Q: The target is a recombinase family protein from Lysobacter, possibly a single domain of it: MSVQNNLRVAVYCQTSCHCPDLITVQRFTISEALRERCDLPPIIRVYADDGRCPDTQVREQFQTMLLDIGAGLIDCIAVMGRQRLAHRDVDYLELKRFLDRRGVAVILCEQAPAQFVRVT

The starting antibody Fv, numbered sequentially along each chain: VH: EVQLQQSGPGLVKPSQTLSLTCAISGDSINMSGTYLNWIRQSPSRGLEWLGRTYYHDKWENDYAVSVKSRITINPDTSKNQFSLQLNSVTPEDTAVYYCARQDPKLWSYLQLVWKDVWGQGTMVTVSS VL: QAVVTQPASVSGSPGQSITISCTGTSSGSLGGQLVSWYQQHPGKAPKLIIYEDSNRPSGISYRFSGSKSGNTASLTISGLQAEDEANYYCSSRRRTRSFGGGTKVTVL

Modelled complex:
């Protein structure tokens, strides 16, 4: 492992119904988990889509996050669970392939002790 | 159609600052997802990316390690331009300098296409 | 340290196919990175001909194709024509953008 730089993390927060309190909980929970597990302080960029259903609605911050990933600004995505990224398995698998081709790992914080494990 | 037009002096003396400007027509630079690059090319080193400035909630910069201590890239949204300043130049900085807008765009779900538009190039010679 | 390497030159006759390689070095692997290819004629700016390993931008001839397997990306030019004589650069990006040293294609 030749990485000597701070990890650049996209923290993605999403609710399908308008619930700013839940967005805040997601952001805090993920940020705390990242701080506890990174040797160097992570560089965090938050993307939040409040009241946007992954299947049926435009998620403006999710789209911005994808562009930032395409531009090489992000090392990994941290999210409470995979359902925040995509509801259908087909869409999640497509996202995973998109991320894997670009070397971007996914951290799922709702699972037992969060680990920096790529979802492959 | 988006076009990039470069301007700036072609001769710079050693130890001075190289300054170039890139004007963009046909599109605005004050929107999220805008990535504005400077790249140079010399016969001995080929193409070398120098850095970029990009906008999200504010303008941010990424610079190549080789020039990070000497480079500044500044946007000017009122003139739809961005600039390169490279301090303390030496003859090793002699090159053709290009500006380029290299933006990823979403075509559809997870399908990126790239807007890749280059300026005409400016030959800059560093000589006493 | 160079992240990717390319051959200095490749030549072919009109109508033939040629392939230009772009290989990751010990300083960087192409696994987990997307490769772009640029064509540059003398006196002109580089032009993007392949992005994301294998995709052609609008207006780029189908004679240009890209692929990547393991640590090597390849640009293939089929039906070689005189106007294909140019320099070709591969490019990869992780945190910063890297270019290969370029390959001069000569049409015999």
């Amino acid at each position: 492992m030749s990485v000597q730089n701070n990890l650049r993390v996209a923290v993605y927060c999403q609710t399908s119904c308008h619930c700013p309190d839940l967005i805040t909980v997601q952001r805090f929970t993920i940020s705390e988990a990242l701080r506890e597990r990174c040797d160097l302080p992570p560089i965090i960029r938050v993307y939040a889509d409040d009241g946007r259903c992954p299947d049926t609605q435009v998620r403006e911050q999710f789209q911005t996050m994808l562009l930032d990933i395409g531009a090489g600004l992000i090392d990994c995505i941290a999210v409470m669970g995979r359902q925040r990224l995509a509801h259908r398995d087909v869409d999640y698998l497509e996202l995973k392939r998109f991320l894997d081709r670009r070397g971007v790992a996914v951290i799922l914080c709702e699972q037992a002790p969060a680990q920096f494990v790529r979802v492959t | 159609e988006v076009q990039l037009q470069q301007s700036g002096p072609g001769l710079v003396k050693p130890s001075q600052t190289l300054s170039l400007t890139c004007a963009i027509s046909g599109d605005s630079i004050n929107m999220s997802g805008t990535y504005l690059n400077w790249i140079r090319q010399s016969p001995s080193r080929g193409l070398e990316w120098l850095g970029r400035t990009y906008y999200h909630d504010k303008w941010e910069n990424d610079y190549a390690v080789s020039v990070k201590s000497r480079i500044t890239i500044n946007p000017d949204t009122s003139k739809n331009q961005f600039s390169l300043q490279l301090n303390s130049v030496t003859p090793e900085d002699t090159a053709v300098y290009y500006c380029a807008r290299q933006d990823p765009k979403l075509w559809s779900y997870l399908q990126l296409v790239w807007k890749d538009v280059w300026g005409q190039g400016t030959m800059v010679t560093v000589s006493s | 340290q160079a992240v990717v390497t390319q051959p200095a030159s490749v030549s072919g006759s009109p109508g033939q196919s040629i392939t230009i390689s772009c290989t990751g070095t010990s300083s960087g692997s192409l696994g987990g990175q997307l490769v772009s290819w640029y064509q540059q004629h003398p006196g002109k700016a580089p032009k993007l001909i392949i992005y994301e390993d294998s995709n052609r931008p609008s207006g780029i001839s189908y004679r240009f194709s890209g692929s990547k397997s393991g640590n090597t990306a390849s640009l293939t030019i089929s039906g070689l024509q005189a106007e294909d004589e140019a320099n070709y650069y591969c490019s990869s990006r992780r945190r910063t953008r890297s270019f290969g040293g370029g390959t001069k294609v000569t049409v015999l």

A: Every structure and binding outcome here is predicted from a modelled interface, not measured.

Q: Would heavy-chain L106W be predicted to help or hurt the interaction?

A: Hurt. In CDR-H3, leucine rests against target Q63 and L66. Tryptophan keeps L66 and reaches L67 and F98, but leaves Q63, and heavy-chain L110 loses its own contact with L66. The bulky ring probably crowds this hydrophobic patch, so leucine stays.

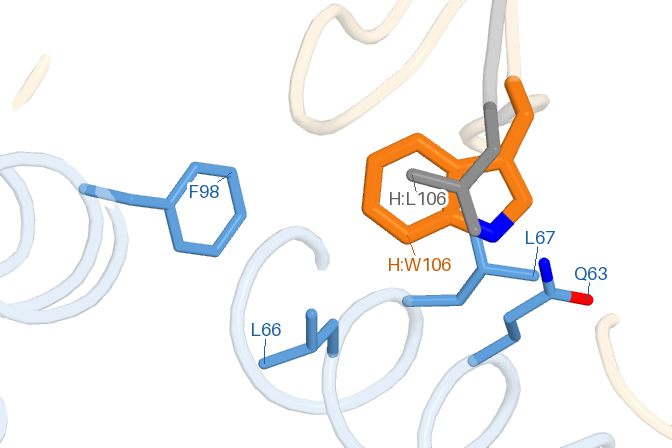
Heavy-chain L106W beside target Q63, L66, L67 and F98, with the old side chain gray, the new one orange and target residues blue. The close-ups each come from a single predicted structure, whose polar contacts are dashed; the discussion ignores those that don't recur across predictions.

Q: Does a variant with heavy-chain W114S and light-chain R95D bind better or worse in the model?

A: Worse. W114 in CDR-H3 covers target G70. R95 in CDR-L3 touches target N5 and R8, hydrogen-bonds to the N6 backbone and forms a salt bridge with D75. Neither replacement holds a steady contact, and new contacts elsewhere do not compensate. Aspartate seems a poor partner for D75, but either loss could be responsible.

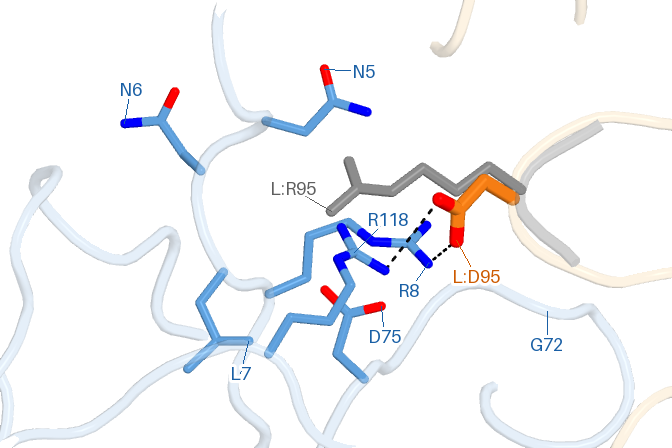
Light-chain R95D near target N5, N6, R8 and D75.

Q: Tell me whether heavy-chain L106P with L110F gains or loses predicted affinity.

A: It loses a great deal. Proline gives up target Q63 and L66 and only grazes L67. Phenylalanine retains leucine's contacts with target L66, E94 and L95, but trades F98 for F62. Light-chain D53 also loses its salt bridge to target R101. A stiff proline and a larger ring may together distort the fit of CDR-H3.

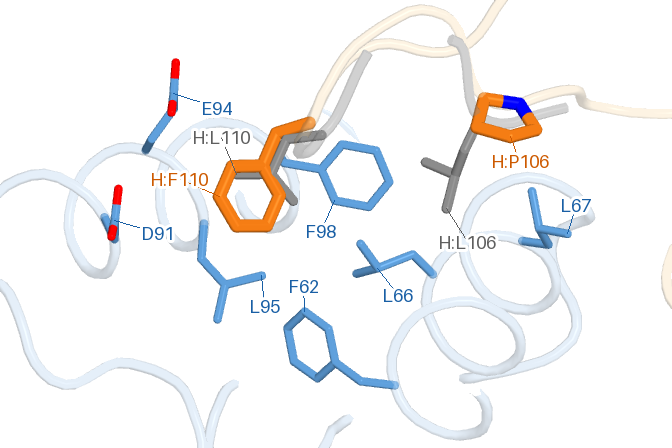
Heavy-chain L106P and L110F among target F62, L66, L67, E94, L95 and F98.

Q: Is heavy-chain H56Q with light-chain E52F expected to enhance or reduce affinity?

A: It is expected to reduce it sharply. H56 in CDR-H2 hydrogen-bonds to target D68, while E52 in CDR-L2 makes a backbone hydrogen bond to target R101 and a salt bridge with R102. Phenylalanine cannot form that bridge, which may matter. The variant has no reliable modelled placement, however, so its contacts cannot settle the cause.

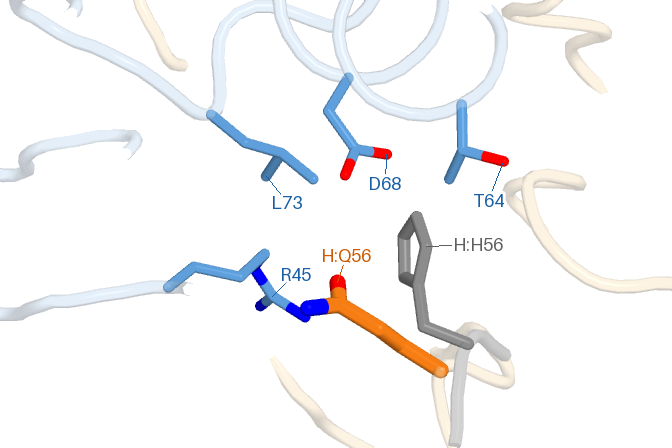
Heavy-chain H56Q laid onto the earlier design's pose, near target R45, T64, D68 and L73.

Q: Is predicted binding lower or higher after heavy-chain E60S and L106P?

A: Lower. E60 in CDR-H2 forms a salt bridge with target R45, which the short, neutral serine only brushes. Proline again leaves target Q63 and L66, settling against L67. Both proline variants fare worse, which casts suspicion on it, though each carries another replacement.

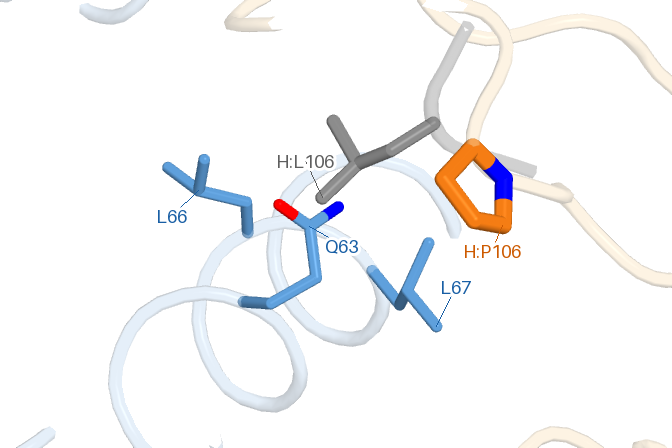
Heavy-chain L106P beside target Q63, L66 and L67.

Q: True or false: heavy-chain L110V would boost predicted affinity.

A: False; it stays about level. The shorter valine lets go of target L66 but keeps E94, L95 and F98. Heavy-chain Y109 gains contact with target E94, and heavy-chain Y54 hydrogen-bonds to target R45. A smaller aliphatic side chain appears tolerable here, but the working design keeps leucine.

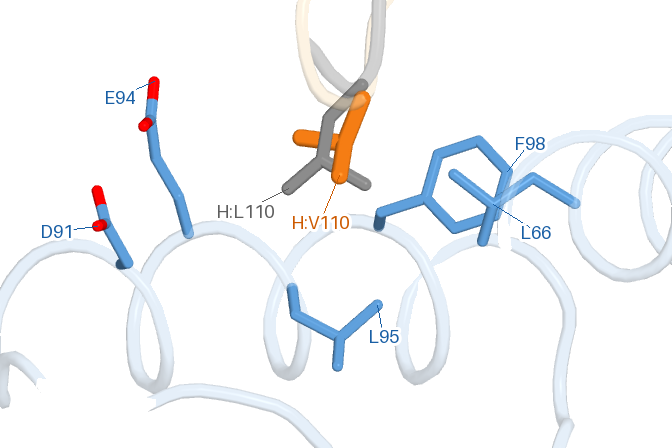
Heavy-chain L110V near target L66, E94, L95 and F98.

Q: Would heavy-chain L106M with light-chain D53S help or hurt in the model?

A: Neither, really. Flexible, hydrophobic methionine keeps target L66 and exchanges Q63 for L67. Serine drops the CDR-L2 salt bridge to target R101, and light-chain E52 loses its backbone bond there, while heavy-chain Y35 and R52 gain contacts. The changes may be mild or may cancel out. Neither replacement is kept.

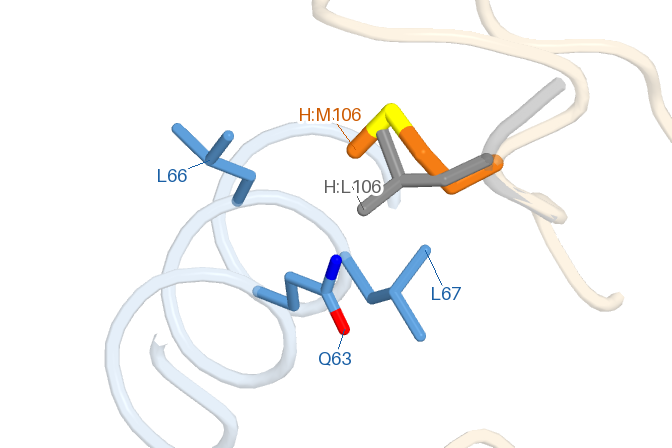
Heavy-chain L106M beside target Q63, L66 and L67.

Q: Is the heavy-chain G33H variant predicted to bind better or worse than the working design?

A: Better. Glycine in CDR-H1 has no steady contact with the target. Histidine lies against target T64 and L67 and hydrogen-bonds to D68, while heavy-chain Y35 gives up its bond to D68. Since that bond simply changes hands, the gain probably comes from covering more of the helix. G33H joins the working design.

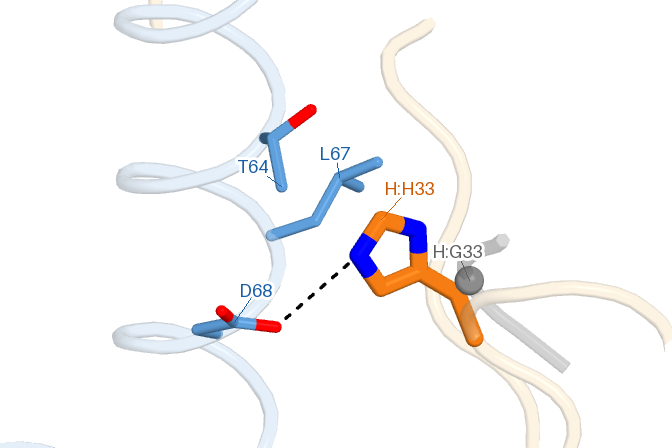
Heavy-chain G33H beside target T64, L67 and D68.

Q: Tell me whether heavy-chain H56D with light-chain G32Y gains or loses predicted affinity.

A: Neither; it is about unchanged. Histidine touches target R45 and hydrogen-bonds to D68. Aspartate leaves D68 and forms a salt bridge with R45, but heavy-chain E60 loses its own, which looks like an even swap. In CDR-L1, tyrosine keeps glycine's backbone hydrogen bond with target G103 and also leans against that residue. The working design stays as it is.

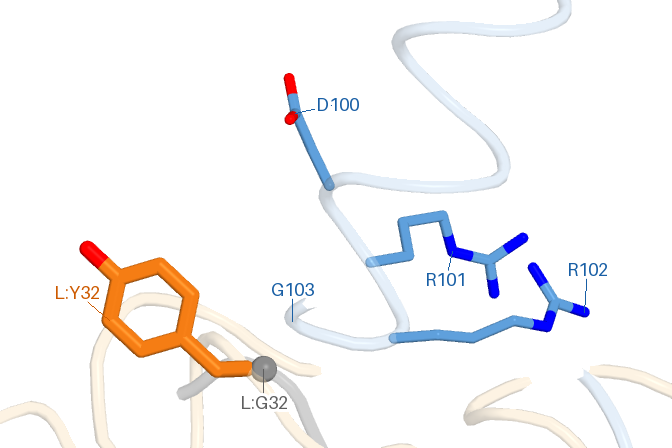
Light-chain G32Y near target D100, R101, R102 and G103.

Q: Is heavy-chain Y35H with Y54A expected to enhance or reduce affinity?

A: It is expected to reduce it. Both tyrosines, in CDR-H1 and CDR-H2, lie against target L73, and Y35 also meets A71. Histidine keeps only L73, and alanine makes no lasting contact. Hydrogen bonds also disappear from heavy-chain H33 to target D68 and from heavy-chain R52 to the target A71 backbone. The large rings probably both cover L73 and position their neighbours.

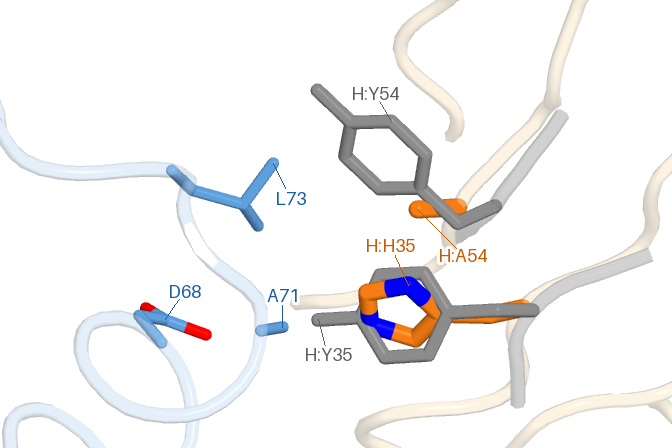
Heavy-chain Y35H and Y54A near target D68, A71 and L73.

Q: Is modelled binding lower or higher after heavy-chain Y54F and H56K?

A: Higher. Phenylalanine preserves the contact with target L73, suggesting that the hydroxyl is dispensable. Lysine replaces histidine's contacts with target R45 and D68 by a salt bridge to D68, while heavy-chain H33 loses its hydrogen bond there. Pairing a positive charge with that aspartate is a plausible explanation, but neither replacement is tested alone. Both enter the working design.

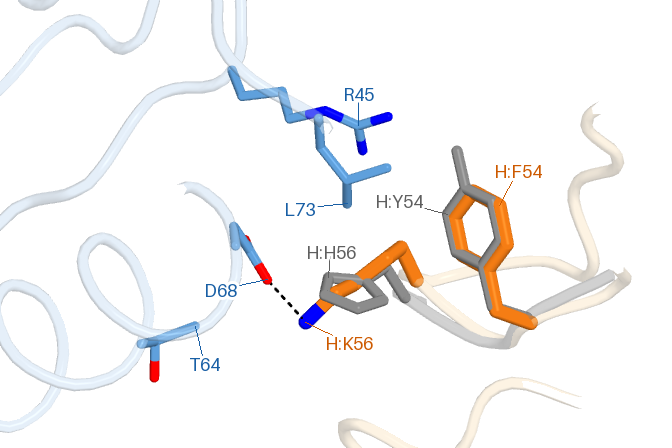
Heavy-chain Y54F and H56K near target R45, T64, D68 and L73.

Q: True or false: heavy-chain Y35K with light-chain R95K would boost predicted affinity.

A: False; it falls steeply. Y35K puts a charge where a ring covers the nonpolar target A71 and L73. R95K keeps the charge but removes the branched guanidinium group, which may be needed to bridge target D75 and the N6 backbone. These are only inferences, because the model finds no dependable binding position. Neither replacement is kept.

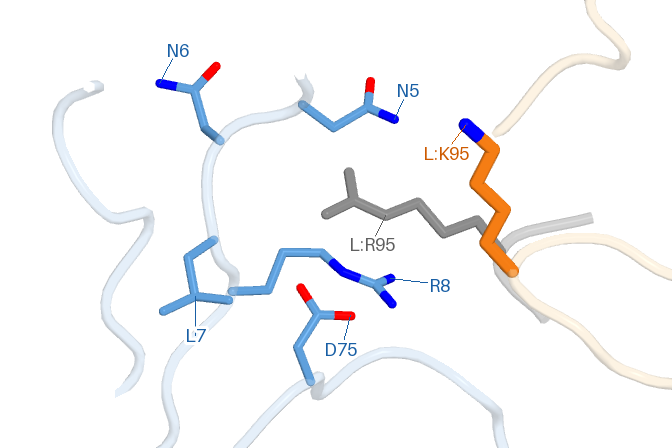
Light-chain R95K laid onto the earlier design's pose, near target N5, N6, R8 and D75.

Q: Would light-chain G32Y with Q33V be predicted to help or hurt?

A: Neither, really. Tyrosine again keeps the backbone bond with target G103 and adds contact there. Valine, like glutamine before it, only skims target R101. These CDR-L1 side chains appear peripheral, and the working design is unchanged.

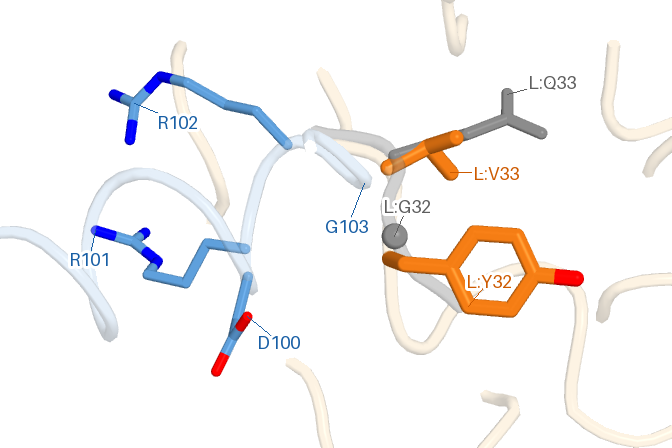
Light-chain G32Y and Q33V near target D100, R101, R102 and G103.

Q: Does light-chain G32Y alone bind better or worse in the model?

A: About the same. The backbone bond to target G103 persists, the tyrosine touches G103, and light-chain Q33 gains a backbone bond with target R101. The added contacts bring no clear predicted benefit, so glycine stays.

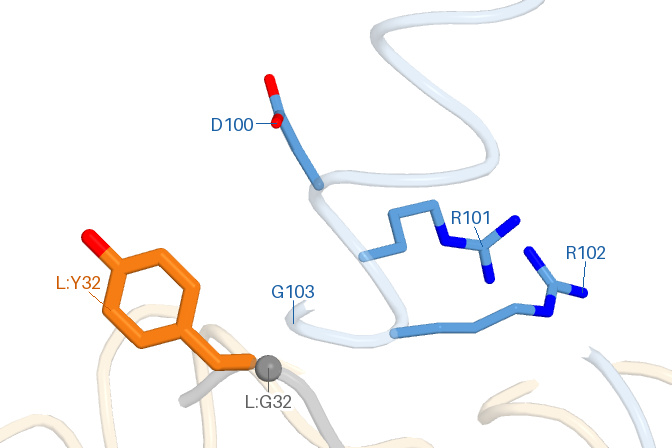
Light-chain G32Y near target D100, R101, R102 and G103.

Q: Which design comes out best overall?

A: The one carrying heavy-chain G33H, Y54F and H56K. It is predicted to bind better than the start, with a confidently modelled interface.

Its sequence is: VH: EVQLQQSGPGLVKPSQTLSLTCAISGDSINMSHTYLNWIRQSPSRGLEWLGRTFYKDKWENDYAVSVKSRITINPDTSKNQFSLQLNSVTPEDTAVYYCARQDPKLWSYLQLVWKDVWGQGTMVTVSS VL: QAVVTQPASVSGSPGQSITISCTGTSSGSLGGQLVSWYQQHPGKAPKLIIYEDSNRPSGISYRFSGSKSGNTASLTISGLQAEDEANYYCSSRRRTRSFGGGTKVTVL

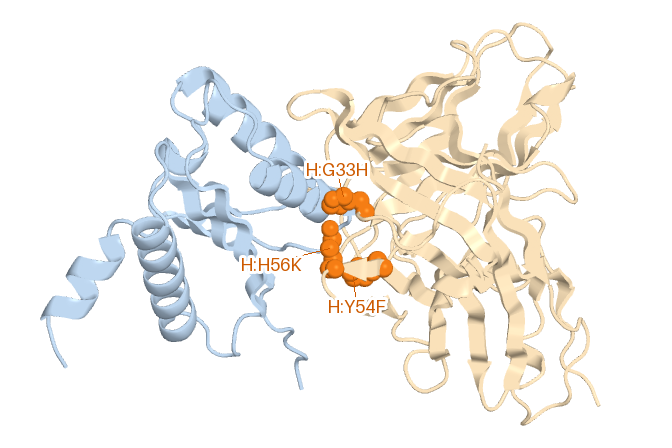
The whole final complex, with the target pale blue, the binder pale orange and side chains that differ from the start as orange spheres.

Q: What does this target want from a binder?

A: The predictions favor hydrophobic coverage flanked by matched charges. Heavy-chain L106, L110 and L112 cover the helical patch around target L66, L67, L95 and F98, with medium-sized aliphatic side chains preferred at 106 and 110. Heavy-chain H33 extends the coverage to target T64, aromatic rings at heavy-chain 35 and 54 suit target L73, and heavy-chain W114 covers target G70.

Among the charges, the best design pairs heavy-chain K56 with target D68, heavy-chain E60 with target R45, light-chain E52 with target R102 and light-chain R95 with target D75. Light-chain D53 pairs with target R101, though one variant loses that bridge at no net predicted cost.

The predictions argue against tryptophan at heavy-chain 106 and find nothing to gain from tyrosine at light-chain 32. On evidence from paired replacements only, they also disfavor proline at heavy-chain 106, phenylalanine at heavy-chain 110, losing the large rings at heavy-chain 35, 54 and 114, and replacing heavy-chain E60 or light-chain E52 and R95.